The starting design was a 113-residue nanobody (VHH) directed at an HTH psq-type domain-containing protein from an unclassified Rathayibacter. It could not be placed reliably on the target, so it had no defined interface.

Target sequence, possibly a single domain of the protein: MRLSDEQKTKLAAEYAAGGNIRQLAMSWGVSREAVRSALKQQHVPVRQVVLTENQLEDAASMKTRGWSLNQLGALYGVDPKTMKARLLARAQGSE

Starting design: DVQLVESGGGLVQPGGSLRLSCAASESISSDDYMAWYRQGPGEQRELVAVINGDGVALYADSVKGRFTISRDNAKNMVYLLMSNLRPEDTAVYYCNRLGRGPWGQGTQVTVSS

In silico complex, binder last:
């Protein structure tokens, strides 16, 4: 599905209002790549979600107790792949 | 430290409902993920529900579909609406910042016929 320039402006406004890329892709019926492309065309930088060390410790504990990466990603506002990468990096320790 | 006080527990018949409340002594930031835990007789304290600053909630499988966690940022309150209660839900229920900081006294929920 192609988004008009007007639709991209509205999508960018919803993002600025706190919407995340995954939710916007679902609500607009487009791929996450299309959302990212629209934000880039509108010159809107993608927010970087930074989890604190305490948040990573909490997430690691919940993962050990059986909570899924999908659940943790939803809780912390990151996709499951990003969540997995952050937990793996923490488990390997910092250099 | 934020002080957290639990209330709303009681004796209820199976299938009944209760609404637990958690009052915070000061504002709870978006970085403070709020949770309800419970501890039954002779059991370890277990995480029942957690809610983030944006209102995204997760539940333990044992209570999914029956319990609802919510928060009211304006009132510094966290709630747990419990419905279709079962005898195995009998426990002391605690509100906490995802296991951080001091535990309160909790509120007793007893489900008995």
């Amino acid at each position: 599905m192609r988004l008009s320039d007007e639709q991209k402006t509205k999508l960018a406004a919803e993002y600025a209002a706190g919407g995340n890329i995954r939710q916007l892709a679902m609500s607009w019926g487009v791929s996450r790549e299309a959302v990212r492309s629209a934000l880039k065309q509108q010159h809107v930088p993608v927010r970087q979600v930074v989890l604190t060390e305490n948040q990573l410790e909490d997430a690691a504990s919940m993962k050990t107790r059986g909570w899924s990466l999908n659940q943790l990603g939803a809780l912390y506002g990151v996709d499951p792949k990003t969540m997995k990468a952050r937990l793996l990096a923490r488990a390997q320790g910092s250099e | 430290d934020v002080q957290l006080v639990e209330s709303g527990g009681g004796l209820v018949q199976p299938g009944g409902s209760l609404r637990l409340s958690c009052a915070a002594s000061e504002s709870i930031s978006s970085d403070d993920y709020m949770a309800w835990y419970r501890q039954g007789p002779g059991e370890q304290r277990e995480l029942v529900a957690v809610i983030n600053g944006d209102g995204v909630a997760l539940y333990a499988d044992s209570v999914k579909g029956r319990f609802t966690i919510s928060r009211d940022n304006a009132k510094n309150m966290v709630y747990l609406l419990m419905s279709n209660l079962r005898p195995e839900d009998t426990a002391v229920y605690y509100c906490n910042r995802l296991g951080r900081g001091p535990w309160g006294q909790g509120t007793q929920v007893t489900v008995s016929s």

Nothing was measured experimentally; all structures and effects on binding are computational predictions. Residues are numbered sequentially along each chain, not by an antibody scheme. All substitutions were in the binder, and each round was compared with the baseline, the best design up to that point.

## Round 1

With p.Tyr33Glu/p.Tyr59Asp, predicted affinity fell. The pair replaced aromatic rings in CDR1 and CDR2 with negative charges. Neither this variant nor the starting design settled into a dependable position, so no contact could explain the decline.

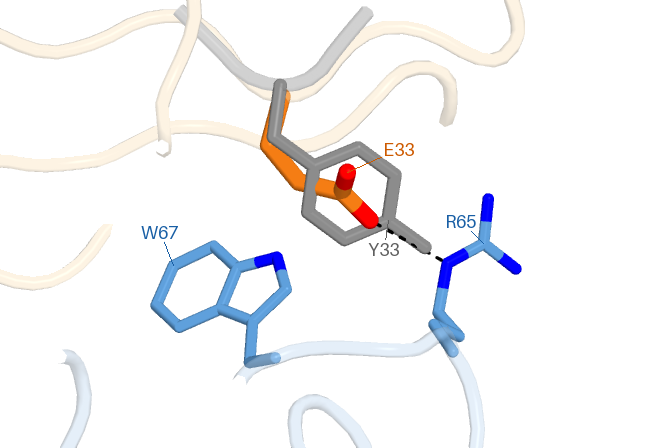
Binder p.Tyr33Glu with target Arg65 and Trp67, the old binder overlaid on the new pose; in the close-ups, old side chains are gray, new ones orange and target residues blue. Only one of the repeated predictions is pictured each time, with dashes for its possible hydrogen bonds; the text goes by what most predictions agree on, which may be fewer bonds.

## Round 2

The single substitution p.Tyr33Ala was predicted to be harmless. The binder's placement remained uncertain, however, so the result said little about what the ring could do in a formed interface. The starting design remained the baseline.

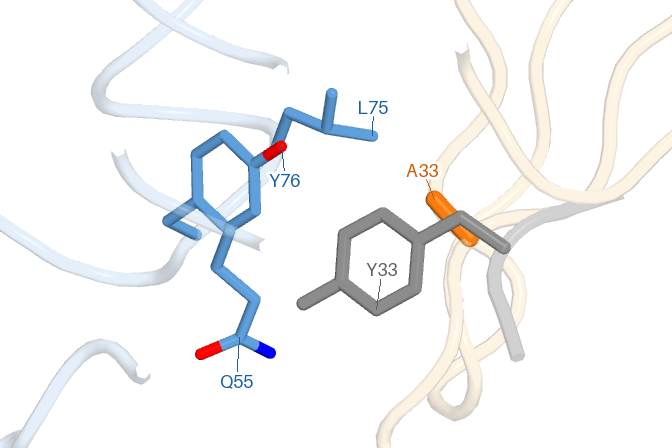
Binder p.Tyr33Ala with target Gln55, Leu75 and Tyr76.

## Round 3

After p.Val56Ile/p.Arg100Gly, the modelled interaction got stronger, and the variant became the baseline. The binder now adopted a defined pose, with Ile56 in CDR2 against target Ala74 and Gly100 in CDR3 making no persistent contact. Added nonpolar surface or removal of a long, charged side chain could have helped, but this round did not separate the two.

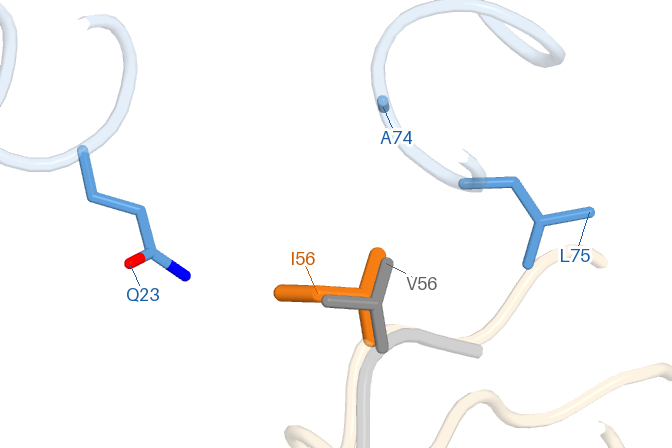
Binder p.Val56Ile with target Gln23, Ala74 and Leu75.

## Round 4

Predicted affinity fell sharply with p.Asn52Trp/p.Leu98Tyr. In the baseline, CDR2 Asn52 hydrogen-bonded to the backbone of target Leu75, while CDR3 Leu98 rested against target Asp58 and Met62. The variant lost its defined pose, perhaps because one or both aromatic rings were too large for these sites.

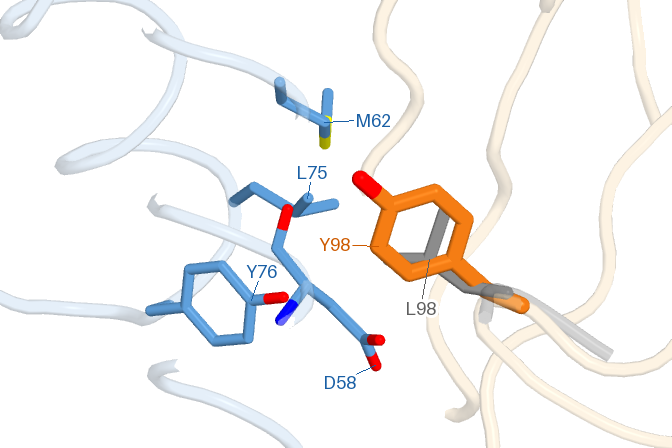
Binder p.Leu98Tyr with target Asp58, Met62, Leu75 and Tyr76, the variant overlaid on the earlier pose.

## Round 5

The pair p.Tyr33Phe/p.Asp54Val left predicted affinity about the same and was not retained. Phe33 kept the ring contacts with target Leu75 and Tyr76 but lacked the tyrosine's hydrogen bond to the Leu75 backbone. In CDR2, Val54 lay against target Gln23, which the aspartate had only grazed. A small loss and a small gain may have cancelled.

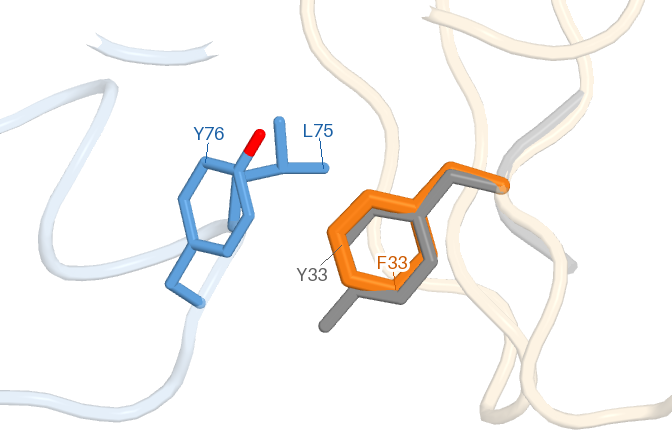
Binder p.Tyr33Phe with target Leu75 and Tyr76, the old binder overlaid on the new pose.

## Round 6

Combining p.Tyr33Phe/p.Ile56Val was predicted to be harmless but offered no gain, and the baseline stood. Phe33 again covered target Leu75 and Tyr76 without the hydrogen bond, and Val56 reached target Ala74 as isoleucine had. Tolerance of this reversion suggested that the improvement in round 3 owed more to removing Arg100.

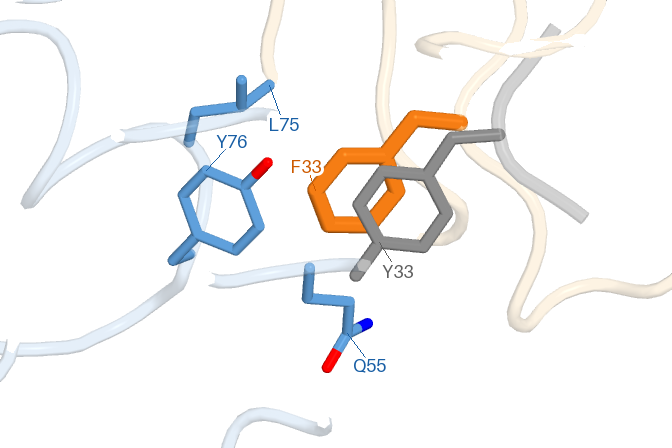
Binder p.Tyr33Phe with target Gln55, Leu75 and Tyr76.

## Round 7

The modelled interaction got much weaker with p.Leu58Lys/p.Tyr59Leu, and no reliable pose remained. CDR2 Leu58 had nestled among target Trp67, Gln71 and Leu75, whereas Tyr59 had only brushed Trp67 and Gln71. Placing a charge on this largely nonpolar patch was the likelier cause, although it was not tested alone.

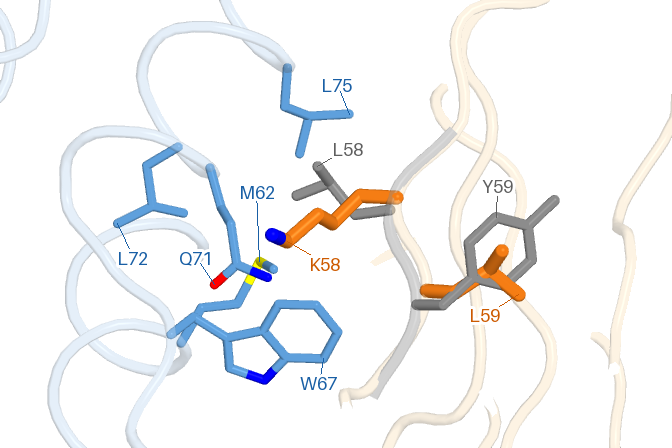
Binder p.Leu58Lys/p.Tyr59Leu with target Met62, Trp67, Gln71, Leu72 and Leu75, the variant overlaid on the earlier pose.

## Round 8

The substitutions p.Tyr33Ser/p.Leu98Ile were predicted to be very harmful. The complex became ill-defined. Serine removed the ring that had covered target Leu75 and Tyr76, and isoleucine moved the side-chain branch closer to the backbone at the site facing target Asp58 and Met62. Either change could have spoiled the fit.

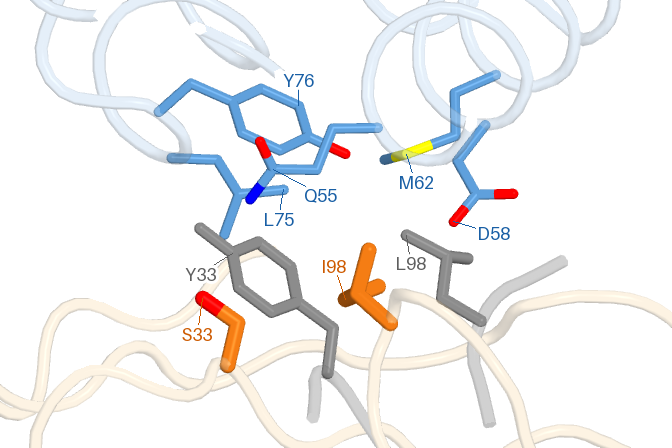
Binder p.Tyr33Ser/p.Leu98Ile with target Gln55, Asp58, Met62, Leu75 and Tyr76.

## Round 9

With p.Val50Ala/p.Asp54Pro, predicted affinity fell steeply, and the binder could no longer be positioned with confidence. Val50 in CDR2 had contacted target Leu75, and alanine may have left a gap there. Asp54 had made little contact with target Gln23, but proline could have distorted the loop.

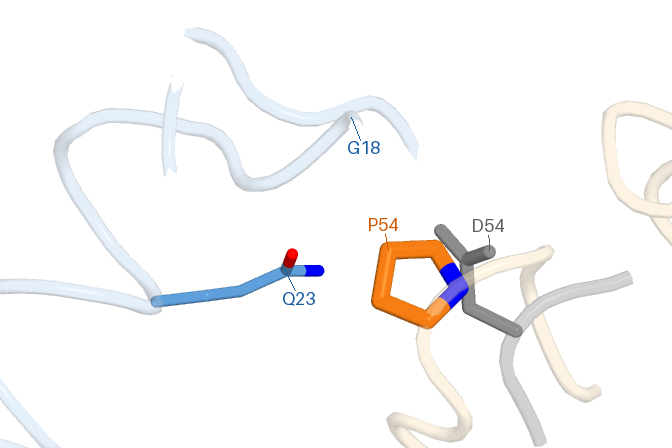
Binder p.Asp54Pro with target Gly18 and Gln23.

## Round 10

Introducing p.Asn52Glu/p.Leu58Ala made the modelled interaction far weaker. The pose was lost. Glutamate lacks the amide group with which Asn52 could donate a hydrogen bond to the target Leu75 backbone. Alanine was probably too short to replace Leu58 against target Trp67, Gln71 and Leu75.

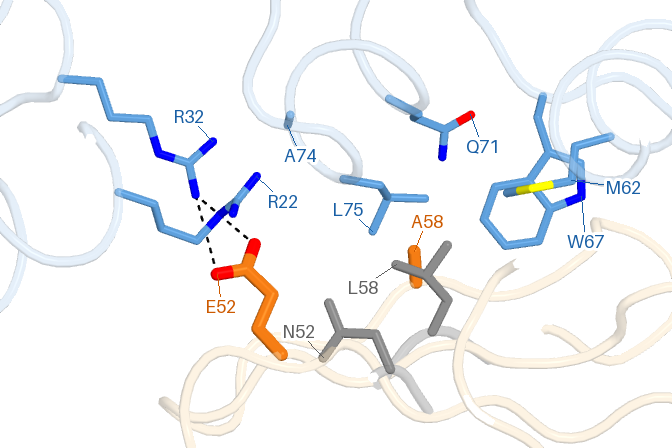
Binder p.Asn52Glu/p.Leu58Ala with target residues including Trp67, Gln71, Ala74 and Leu75.

## Round 11

On its own, p.Tyr59Phe left predicted affinity essentially unchanged and was not adopted. Both rings only skimmed target Trp67 and Gln71, consistent with a peripheral position where the hydroxyl contributed little.

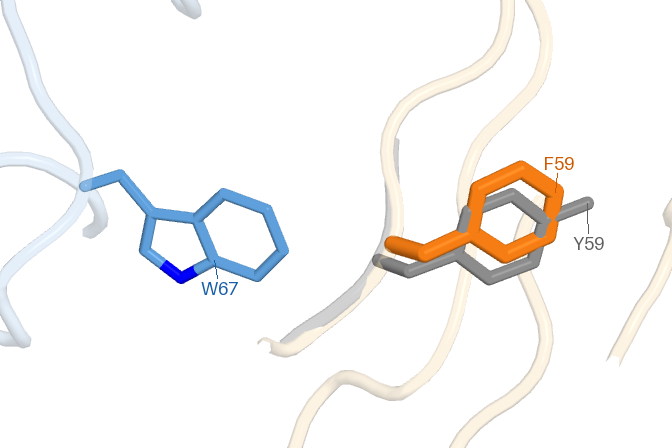
Binder p.Tyr59Phe with target Trp67.

## Round 12

A large fall in predicted affinity followed p.Asn52Trp/p.Gly99His. As in round 4, a variant with tryptophan in place of the hydrogen-bonding Asn52 had no dependable pose, which cast suspicion on the shared substitution. Histidine also added bulk in CDR3, where Gly99 had lightly touched target Asp58, and may have contributed.

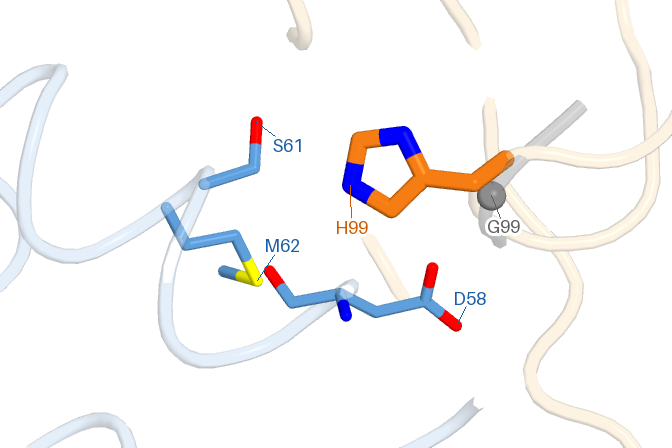
Binder p.Gly99His with target Asp58, Ser61 and Met62, the variant overlaid on the earlier pose.

## Round 13

Predicted affinity rose greatly with p.Asp54Val/p.Tyr59Phe, and both substitutions entered the baseline. Val54 sat against Gln23, Leu24 and Ser27 on a target helix that the aspartate had scarcely reached, while Phe59 stayed marginal. Elsewhere, binder Tyr33 gained a hydrogen bond to target Gln23, binder Ile56 met the same residue, and binder Asn52 closed against target Leu75.

Since Phe59 alone had been neutral, Val54 appeared to drive the gain, plausibly because a nonpolar side chain is easier to bury than a carboxylate. It had brought no net benefit in round 5, perhaps because that variant lacked the Tyr33 hydroxyl, though a joint effect with Phe59 was also possible.

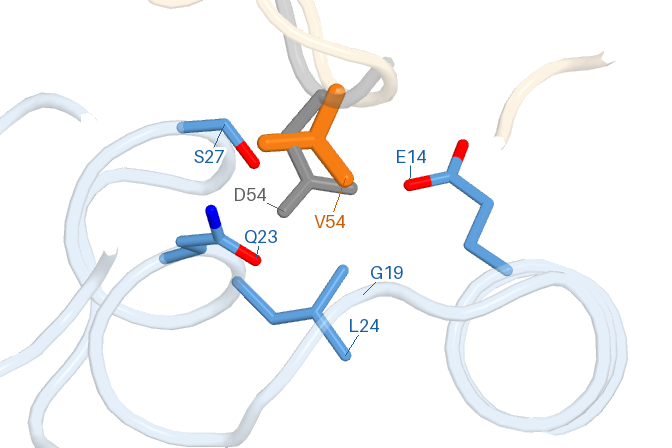
Binder p.Asp54Val with target Glu14, Gly19, Gln23, Leu24 and Ser27, the old binder overlaid on the new pose.

## Round 14

The pair p.Val54Ala/p.Leu98Pro was predicted to be severely harmful. No trustworthy placement survived. Alanine trimmed the side chain facing target Gln23, Leu24 and Ser27, while proline removed the leucine facing target Asp58 and Met62 and constrained CDR3. Their separate effects were unresolved.

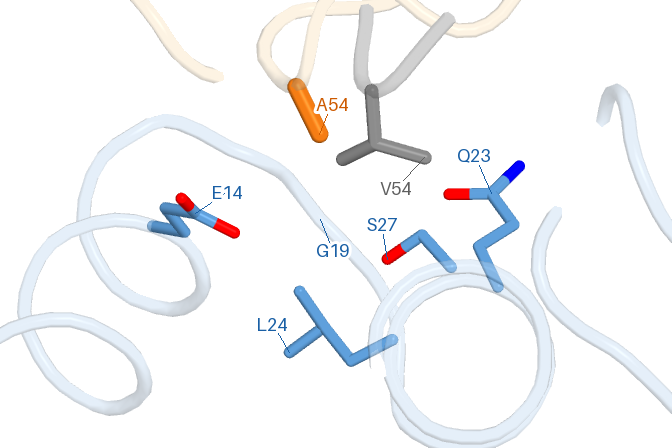
Binder p.Val54Ala with target Glu14, Gly19, Gln23, Leu24 and Ser27.

## Round 15

Under p.Tyr33Leu/p.Ile56Phe, the modelled interaction got much weaker. Leu33 still contacted target Leu75 and Tyr76 but could not hydrogen-bond to Gln23. Ile56 had lain against target Gln23 and Met26; Phe56 kept Gln23 but exchanged Met26 for Ala74 and Leu75. Binder Val54 also lost target Leu24 and Ser27, and framework Ala60 lost target Trp67, suggesting that the binder had shifted as a whole.

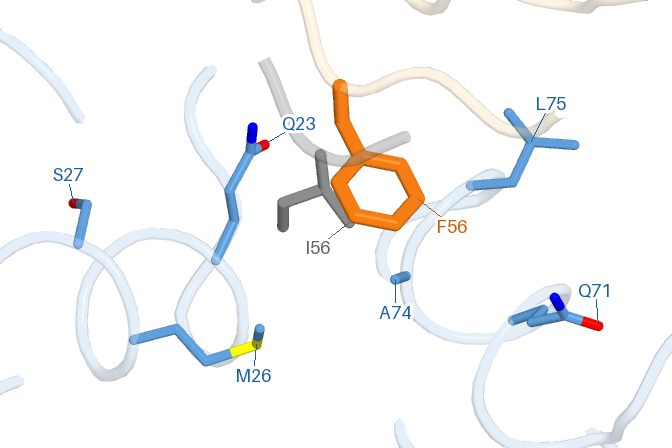
Binder p.Ile56Phe with target Gln23, Met26, Ser27, Gln71, Ala74 and Leu75.

## Round 16

The CDR1 substitution p.Ser30Tyr was predicted to be helpful and was carried forward. Serine had hydrogen-bonded to the backbone of target Ala17, whereas tyrosine rested against that helical residue. The broader ring contact apparently outweighed the lost bond, and as the only change it could be credited with the gain.

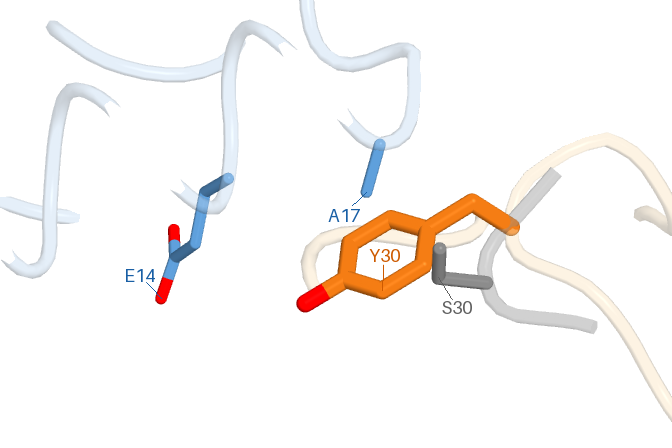
Binder p.Ser30Tyr with target Glu14 and Ala17.

## Round 17

Predicted affinity fell with p.Val50Ile/p.Gly99Leu. Both larger side chains nevertheless reached more of the target: Ile50 added Met62 and Trp67 to the existing Leu75 contact, and Leu99 met target Asn54, Gln55 and Asp58. Binder Ala60, however, lost target Trp67. The extra bulk may have pushed the surfaces apart, or leucine may have suited its polar neighbours poorly.

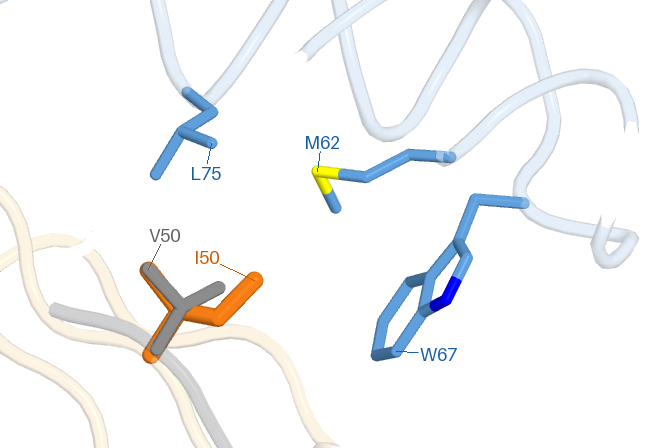
Binder p.Val50Ile with target Met62, Trp67 and Leu75.

## Round 18

Alone, p.Leu58Trp made the modelled interaction far weaker. Exchanging just this leucine, which lay among target Trp67, Gln71 and Leu75, was enough to leave the pose undefined. The site probably had no room for an indole ring, so hydrophobicity alone did not seem sufficient.

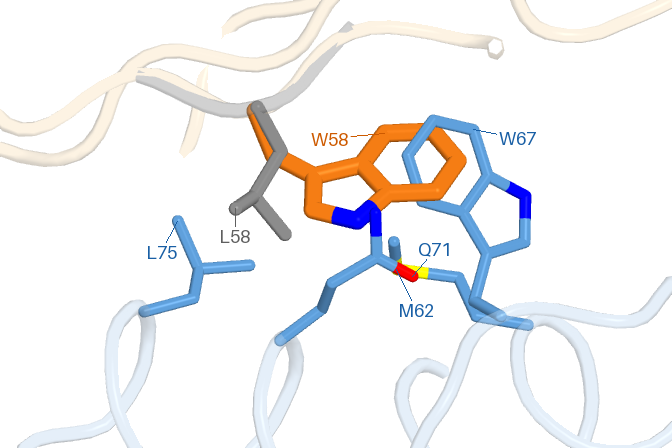
Binder p.Leu58Trp with target Met62, Trp67, Gln71 and Leu75, the variant overlaid on the earlier pose.

## Round 19

The combination p.Asn52Leu/p.Leu58His was predicted to be strongly harmful, and the binder again lacked a reliable position. Leucine resembled Asn52 in size but could not make its side-chain hydrogen bond to the target Leu75 backbone. Histidine put a flat, polar ring where Leu58 had fitted against target Trp67, Gln71 and Leu75. Either could have caused the loss.

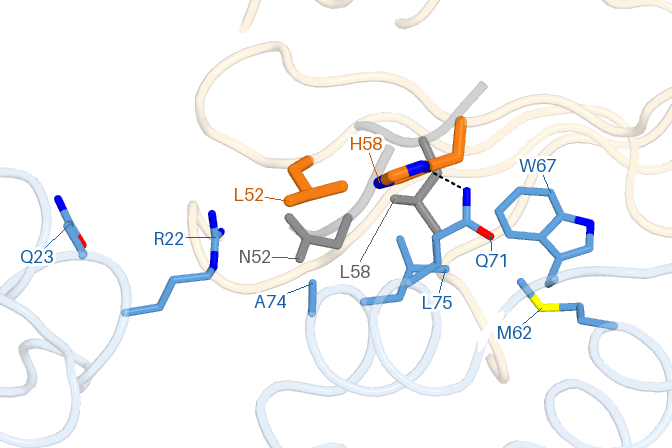
Binder p.Asn52Leu/p.Leu58His with target residues including Trp67, Gln71, Ala74 and Leu75.

## Final design

The best design came from round 16 and carried p.Ser30Tyr/p.Asp54Val/p.Val56Ile/p.Tyr59Phe/p.Arg100Gly. Its predicted affinity was far above that of the starting design, and its interface was modelled with confidence.

Final sequence: DVQLVESGGGLVQPGGSLRLSCAASESISYDDYMAWYRQGPGEQRELVAVINGVGIALFADSVKGRFTISRDNAKNMVYLLMSNLRPEDTAVYYCNRLGGGPWGQGTQVTVSS

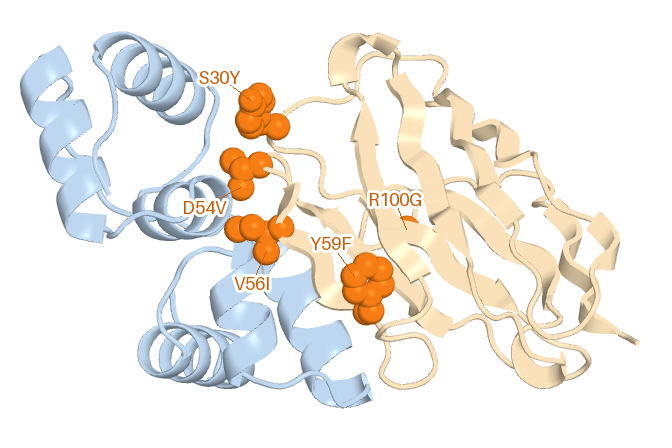
The whole final complex, with the target in pale blue, the binder in pale orange and side chains that differ from the start as orange spheres.

## What the predictions favored

The predictions favored closely fitting nonpolar side chains around target Met62, Trp67, Leu75 and Tyr76. Binder Val50 and Leu58 contacted Leu75, with Leu58 also reaching Trp67 and Gln71. Framework Leu47 and Ala60 adjoined Trp67, and Leu47 and Leu98 covered Met62. Every variant that replaced binder Val50, Asn52, Leu58 or Leu98 had lower predicted affinity, although only Leu58 was changed alone. Asn52 appeared to suit its site as a compact hydrogen-bonding partner for the target Leu75 backbone.

On the target surface spanning Ala17 to Ser27, the predictions favored a small branched hydrophobe at binder position 54, against Gln23 and Ser27, an aliphatic residue at 56, against Gln23 and Met26, and tyrosine at 30, against Ala17. Binder Tyr33 bridged the two regions, with its ring on Leu75 and Tyr76 and a hydrogen bond to Gln23. Position 59 accepted tyrosine or phenylalanine, and glycine appeared preferable to arginine at 100.

The clearest thing to avoid was a bulky ring at binder position 58. Paired substitutions also argued, less directly, against charge or tryptophan at 52, charge or truncation at 58, proline at 54 or 98, and enlargement at 50 or 99. Additional contacts did not raise predicted affinity in the variants that also gave up existing ones elsewhere in the interface.